Side-chain changes in a minibinder against a Polymorphobacter VOC family protein

The target was a VOC family protein from Polymorphobacter. Its binding site comprised one face of a helix and the loop and short strand that follow it.

Target sequence: MSPFHLAFRIDAIEPTRHFYAGLLGCRQGREAANWIDFEFYGHQISAHVGPRPEKVLMTRVDDEEVPLSHFGAIVDWPEWQRLAERIAASGNDFVVTPHVRFAGQPGEQGTFFVADPSGNVLEFKAFRDRSAIFANDHNDGSVGEQAA

Starting binder, 64 residues: MSLIEKYFTPEDLEKAREHFPIMMEALEKKLKKVEENGEGEEAAEKILKRFSKNFKVLAKIYLN

Predicted structure:
């Protein structure tokens, strides 16, 4: 499977390096004065210094409001716990605290949201059953709700 | 009672050390650094409040 590529806006290189390489453990790629790349769970993400947007569109996940545009990774259950512990141990607060969605249903997943130093929001998920990641079945309570 | 016991029962502390070693190792390092820097009890309390809150969140998921 080919890696995807995602470009996103940041405020500054050094806080971004500390978050993605330091806290999340991503391997750093190439770097210039105004951008830095990381290997992010087998994919390339490219962070570019730029102005903050004037408006951020929001959506709802369960009873929480998060930016419509967010990115992240689906990891296995042990890595999800290790990430949650690392973030909990840092100075960062969760945007949405770790919790389980669709408990007892085919799409049962752990999820949490965290912001990077520039306000970009990341979601990390783990599925109880990996075969459910790309399933097209129905979960109770998912109508009118976005899976984040 | 000690400062840590204001935020963790002895049972919770034992569980946290057993099940969440990454978080608890980081807590111990942060508290040691606060003491070494002479930052005082208020700084230590802020750290303990945050870690206690995070422990309860994680314990609800992993220690039901």
């Amino acid at each position: 499977m080919s890696p995807f590529h995602l470009a996103f806006r940041i405020d500054a290189i050094e806080p971004t390096r500390h978050f993605y390489a330091g806290l999340l453990g991503c391997r750093q790629g190439r770097e210039a004065a105004n951008w830095i790349d990381f290997e992010f769970y087998g994919h390339q993400i490219s962070a570019h210094v730029g102005p903050r947007p004037e408006k951020v569109l929001m959506t709802r996940v369960d009873d929480e409001e998060v930016p419509l545009s967010h990115f992240g990774a689906i990891v296995d259950w042990p890595e999800w716990q290790r990430l949650a512990e690392r973030i909990a141990a840092s100075g960062n607060d969760f945007v949405v605290t770790p919790h389980v969605r669709f408990a007892g249903q085919p799409g049962e997943q752990g999820t949490f949201f965290v912001a990077d130093p520039s306000g970009n929001v990341l979601e990390f998920k783990a599925f109880r059953d990996r075969s459910a990641i790309f399933a097209n079945d129905h979960n109770d309570g998912s109508v009118g709700e976005q899976a984040a | 009672m000690s400062l840590i016991e204001k935020y963790f029962t002895p049972e919770d502390l034992e569980k946290a050390r057993e099940h969440f070693p990454i978080m608890m190792e980081a807590l111990e390092k942060k508290l040691k650094k606060v003491e070494e820097n002479g930052e005082g009890e208020e700084a230590a309390e802020k750290i303990l409040k945050r870690f206690s809150k995070n422990f309860k969140v994680l314990a609800k998921i992993y220690l039901n």

Every structure and binding outcome described here was computed, and none was measured.

In the starting model, the binder's third helix lay against target Arg82, Glu85, Arg86 and Ala89, while its fourth ran from target Ala88 and Ser90 toward Pro98 and Trp80. Each variant was compared with the parent, the best design so far, and its changes were kept only if it became the new parent. Changes always refer to binder residues.

The first variant carried Pro21→His, at a proline that only grazed target Glu85. It underperformed in silico. No reliable binding pose emerged, so contacts could not explain the result, though proline may have helped shape the start of the third helix.

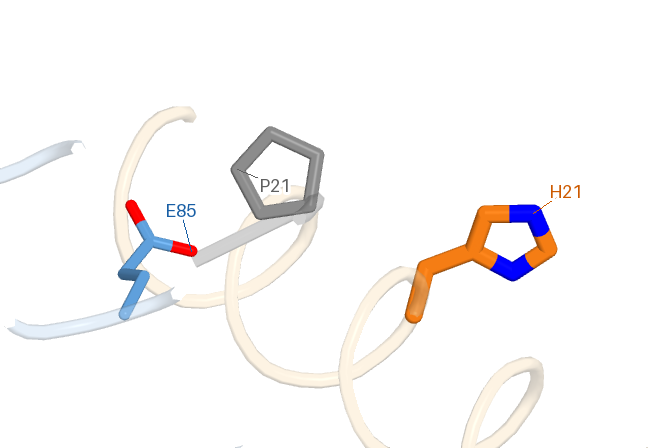
Pro21→His is overlaid on the parent's pose near target Glu85, with the old side chain gray, the new one orange and the target residue blue. Here and below, any dashes link polar atoms that lie close in one sampled model; the description keeps to bonds found in a majority of the models.

Tyr62→Phe altered a fourth-helix ring that rested on target Trp77, Trp80 and Gln81. The change was predicted to be very helpful, and this variant became the parent. Phenylalanine kept those neighbors and, along with binder Leu58, reached target Ala84. Removing the hydroxyl probably let the ring settle into a largely nonpolar patch without burying a polar group.

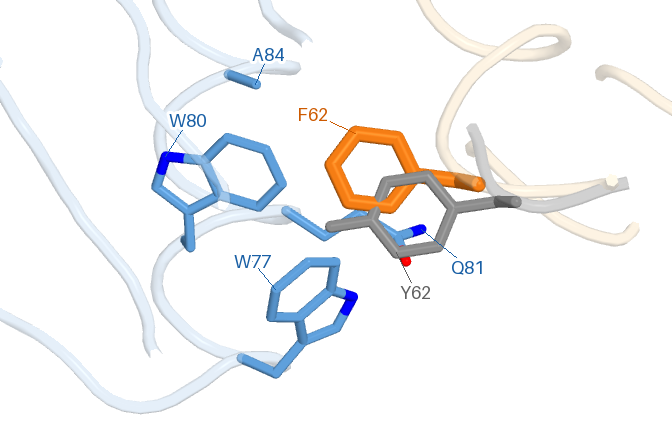
Tyr62→Phe is shown with target Trp77, Trp80, Gln81 and Ala84.

Next came Glu18→Lys + Ala26→Ser + Lys56→Arg + Phe62→Tyr. Glu18 and Lys56 had no lasting target contacts, Ala26 brushed target Ala89, and Phe62 occupied the tryptophan patch. The combination underperformed badly in silico and could not be placed with confidence. Restoring the hydroxyl plausibly contributed, although the other changes may have mattered too.

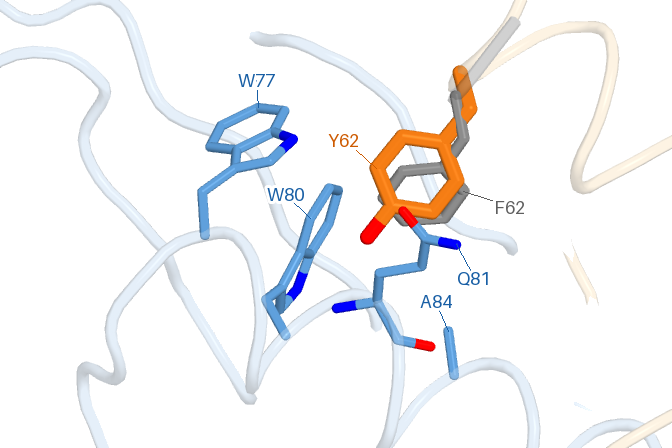
Phe62→Tyr is overlaid on the parent's pose beside target Trp77, Trp80, Gln81 and Ala84.

Ala26→Ser was then tried alone, where the third helix lightly touched target Ala89. It was predicted to be harmful. Serine sat against Ala89 and hydrogen-bonded to its backbone, but binder Arg50 lost its bond to the backbone of target Ser90. The new bond may not have repaid that loss.

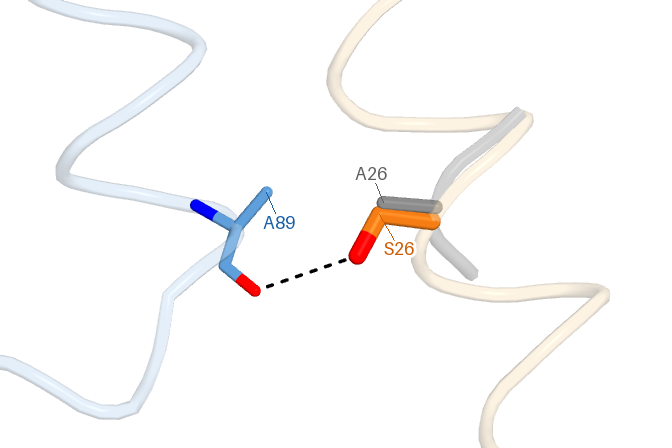
Ala26→Ser is shown beside target Ala89.

Asn54→Ile replaced a fourth-helix amide that lay against target Ala88 and hydrogen-bonded to its backbone. This variant underperformed in silico. Isoleucine still touched Ala88 but could not form the bond, and binder Arg50, Val57 and Leu58 also lost contacts. The amide probably helped hold the helix in position.

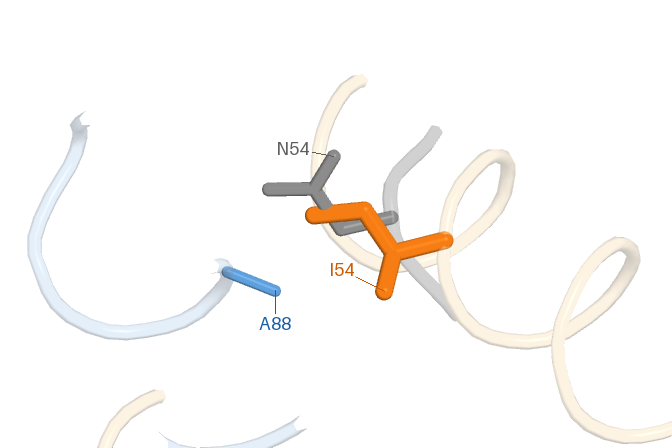
Asn54→Ile is shown beside target Ala88.

His19→Tyr + Ile22→Val + Phe51→Leu + Leu58→Gln spanned three helices. His19 had bonded through its backbone to target Gln81, Ile22 had met target Arg82 and Glu85, Phe51 target Ala89, and Leu58 target Ala84 and Glu85. The set was predicted to be very harmful, and no dependable complex resulted. Smaller or more polar side chains may have eroded the packing, but no single change could be blamed.

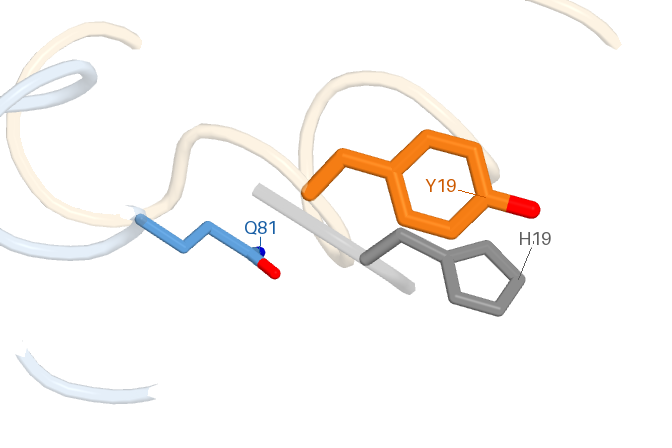
His19→Tyr is overlaid on the parent's pose near target Gln81.

Val57→Ile enlarged a fourth-helix side chain lying on target Thr97 and Pro98. The variant outperformed the parent in silico and replaced it. Isoleucine steadily touched only Thr97, so the contacts did not explain the gain.

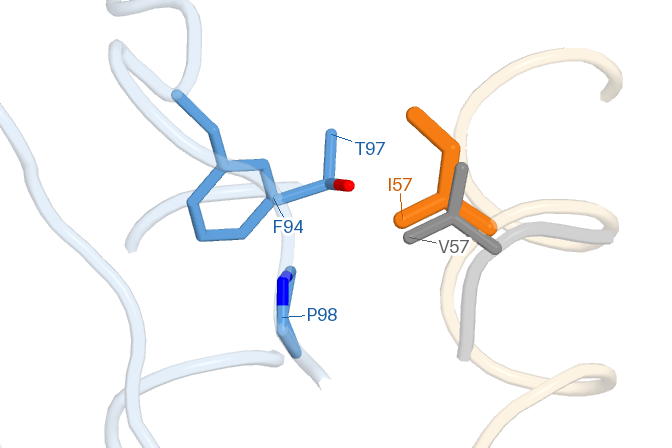
Val57→Ile is shown with target Phe94, Thr97 and Pro98.

Ala26→Gln lengthened the side chain that skimmed target Ala89. The change was predicted to be harmful. Glutamine made fuller contact with Ala89 but formed no hydrogen bond to the target, so confining its flexible, polar side chain may have cost more than it returned.

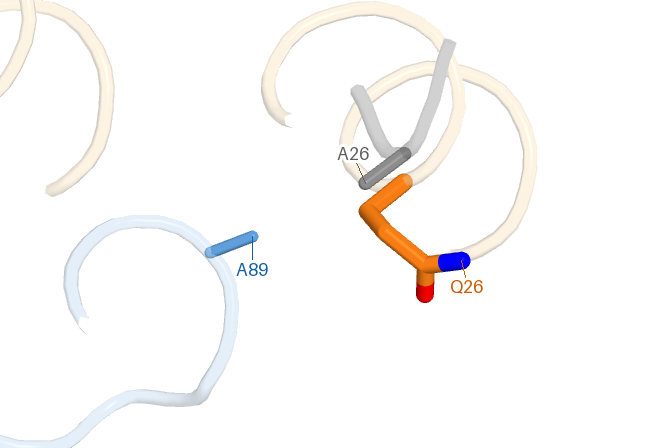
Ala26→Gln is shown beside target Ala89.

Another variant combined Glu25→Lys + Ile57→Val + Ile61→Glu + Phe62→Tyr. Glu25 had no regular partner on the target, Ile57 touched target Thr97, Ile61 lay among target Trp80, Pro98, His99 and Val100, and Phe62 covered the tryptophan patch. It greatly underperformed in silico, leaving the pose uncertain. Reversing two favorable changes and placing a charge against a mostly nonpolar surface were all plausible causes.

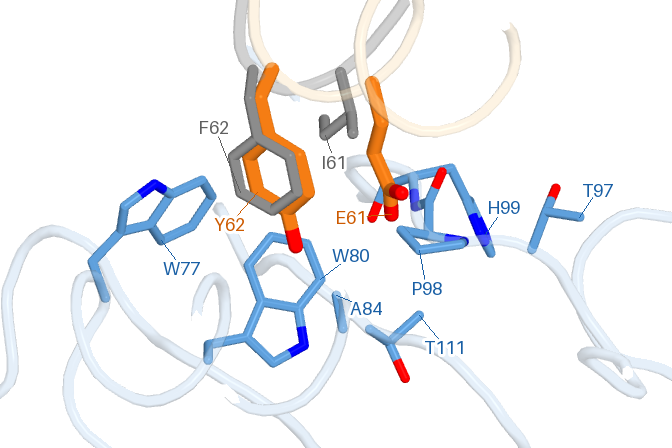
Ile61→Glu + Phe62→Tyr are overlaid on the parent's pose with target Trp77, Trp80, Ala84, Thr97, Pro98, His99 and Thr111.

Arg50→Gly removed a side chain that reached along the target loop, bonding to the backbones of Ser90 and Asn92, touching Gly91 and forming a salt bridge with Asp93. This was predicted to be harmful. Glycine made no lasting contact, although binder Lys30 gained a bond to the backbone of target Ala89. Both the lost loop contacts and glycine's low helix propensity could have been responsible.

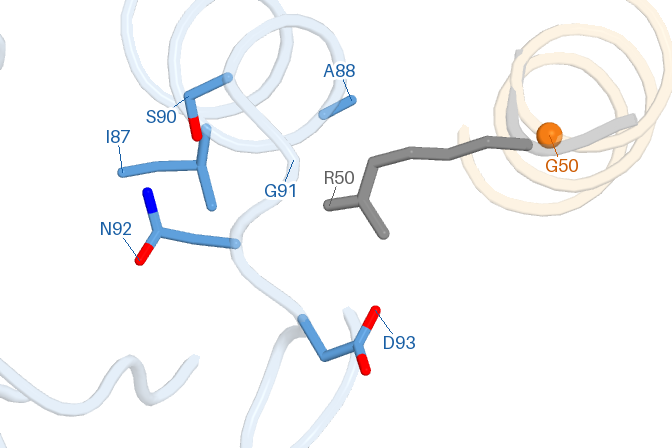
Arg50→Gly is shown with target Ile87, Ala88, Ser90, Gly91, Asn92 and Asp93.

In Met23→Val + Ala26→Ser + Phe51→Met + Leu58→Ile, every position faced the target helix. Met23 had contacted its Glu85, Ala26 and Phe51 its Ala89, and Leu58 its Ala84 and Glu85. The variant outperformed the parent in silico, and all four changes were carried forward.

Val23, Ser26 and Met51 gathered around target Ala89, with serine bonding to its backbone, while Ile58 met target Glu85 and Ala88. Binder Lys30 and Asn54 gained bonds to the backbones of target Ser90 and Asn92, respectively, and binder His19 and Phe20 let go of target Gln81. The interface seemed to shift toward the end of the target helix. No one change could be credited, but a serine that had been unfavorable alone was evidently accommodated in this setting.

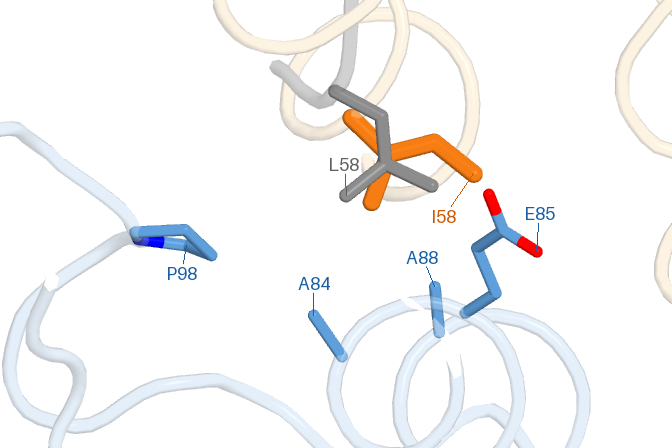
Leu58→Ile is shown with target Ala84, Glu85, Ala88 and Pro98.

Arg50→Pro replaced an arginine that now touched only target Gly91. The variant underperformed in silico. Proline kept that contact, but third-helix contacts rearranged and binder Lys30 lost its bond to target Ser90. Lacking a backbone amide hydrogen, proline may have distorted the fourth helix.

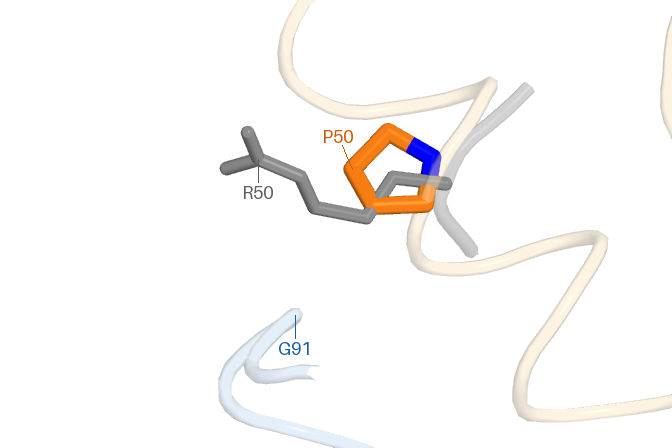
Arg50→Pro is shown beside target Gly91.

Lys53→Phe exchanged a fourth-helix lysine that formed a salt bridge with target Asp93. It was predicted to be very harmful. Phenylalanine found no stable partner, and binder Arg50 paired with Asp93 instead. That substitute bridge apparently could not make up for an uncharged ring at position 53.

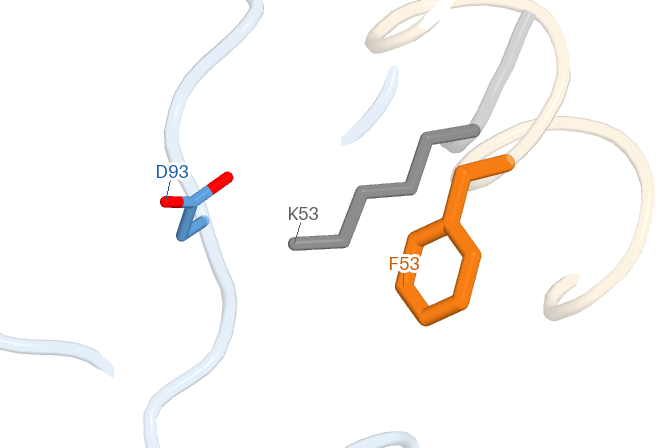
Lys53→Phe is shown near target Asp93.

Phe20→Thr + Met51→Lys + Asn54→Asp + Phe62→Met followed. Phe20, in a binder loop, had rested on target Glu85 and Met51 on target Ala89. Asn54 had bonded to target Ala88 and Asn92, and Phe62 had covered target Trp80, Gln81 and Ala84. The variant underperformed by a wide margin in silico, with no trustworthy pose. Among several possible causes, two aromatic rings were gone, and aspartate cannot donate hydrogen bonds as asparagine does.

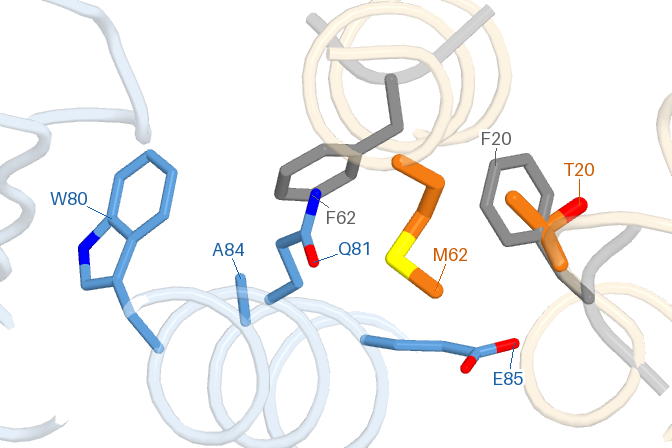
Phe62→Met + Phe20→Thr are shown with target Trp80, Gln81, Ala84 and Glu85.

Phe20→Lys + Ser26→Phe + Met51→Trp + Phe62→His altered the loop contact with target Glu85, two neighbors of target Ala89 and the ring on target Trp80. Together the changes were predicted to be very harmful. The binder's placement was unresolved, but crowding around Ala89 and greater polarity at position 62 were possible reasons.

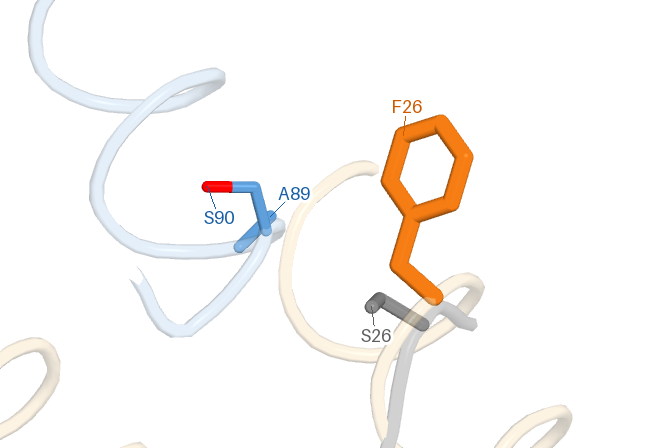
Ser26→Phe is overlaid on the parent's pose near target Ala89 and Ser90.

Asn54→Met replaced the amide bonded to the backbones of target Ala88 and Asn92. This single change underperformed severely in silico, and no convincing complex was modelled. Like isoleucine, methionine has no side-chain hydrogen-bond donor, which supported the inference that this position needed one.

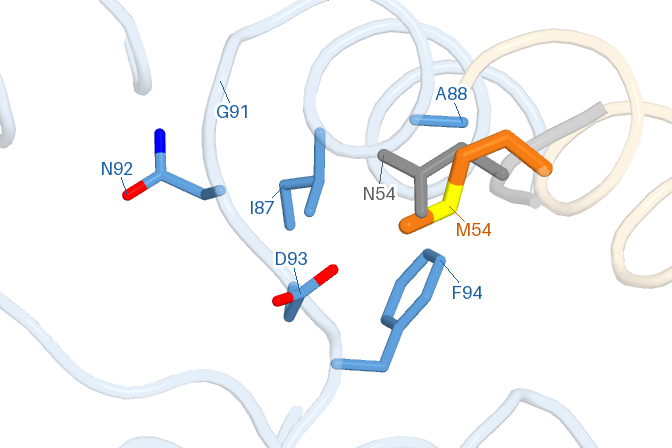
Asn54→Met is shown with target Ile87, Ala88, Gly91, Asn92, Asp93 and Phe94.

Ser26→Asp + Ile57→Tyr + Ile58→Leu + Phe62→Gly reached across the site. Ser26 had bonded to target Ala89, Ile57 had lain on target Phe94, Thr97 and Pro98, Ile58 on target Glu85 and Ala88, and Phe62 on the patch around target Trp80. The set was predicted to be very harmful and gave no clear pose. Losing the ring or putting a carboxylate near backbone carbonyls might have contributed, but the effects could not be separated.

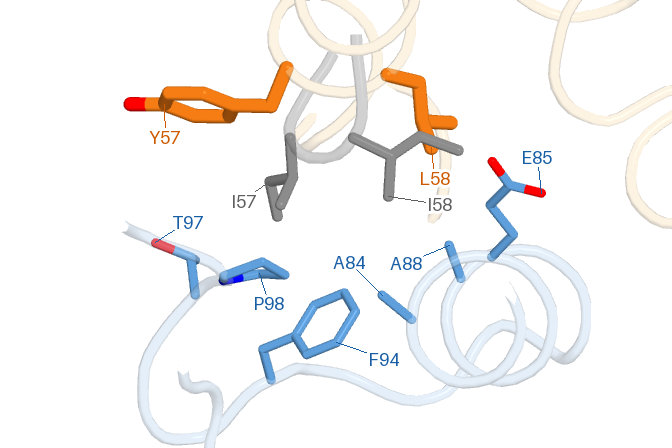
Ile57→Tyr + Ile58→Leu are overlaid on the parent's pose with target Ala84, Glu85, Ala88, Phe94, Thr97 and Pro98.

The best design overall carried Met23→Val + Ala26→Ser + Phe51→Met + Val57→Ile + Leu58→Ile + Tyr62→Phe. It far outperformed the starting binder in silico, and its interface was predicted with confidence.

Final sequence: MSLIEKYFTPEDLEKAREHFPIVMESLEKKLKKVEENGEGEEAAEKILKRMSKNFKIIAKIFLN

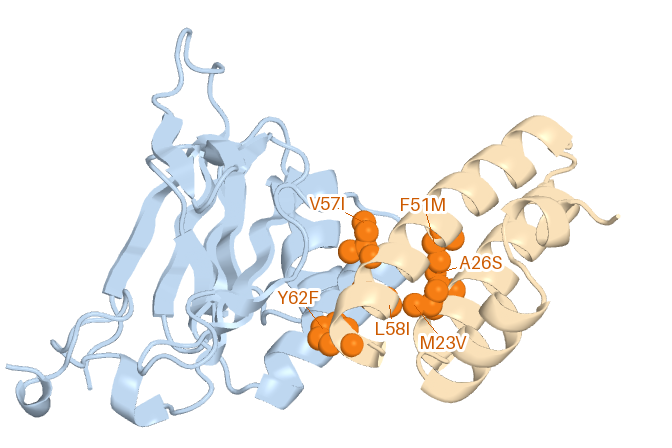
The final complex is shown with the target pale blue, the binder pale orange and the side chains that differ from the start as orange spheres.

Against this target, the predictions favored a binder helix with a nonpolar stretch and a polar one. The nonpolar stretch placed phenylalanine rather than tyrosine at 62 against target Trp80 and Ala84, and isoleucine at 57 against target Phe94, Thr97 and Pro98, with binder Ile58 and Ile61 alongside. The polar stretch used Asn54 to bond to the target backbone, Lys53 to pair with target Asp93, and Arg50 to follow the target loop. Around target Ala89, modestly sized Val23, Ser26 and Met51 were favored as a group with Ile58.

The predictions disfavored nonpolar replacements at binder positions 53 and 54, glycine or proline at 50, histidine at 21, and serine or glutamine introduced alone at 26. Charges on the nonpolar face and bulky rings near target Ala89 also looked unfavorable, although that evidence came only from combined changes.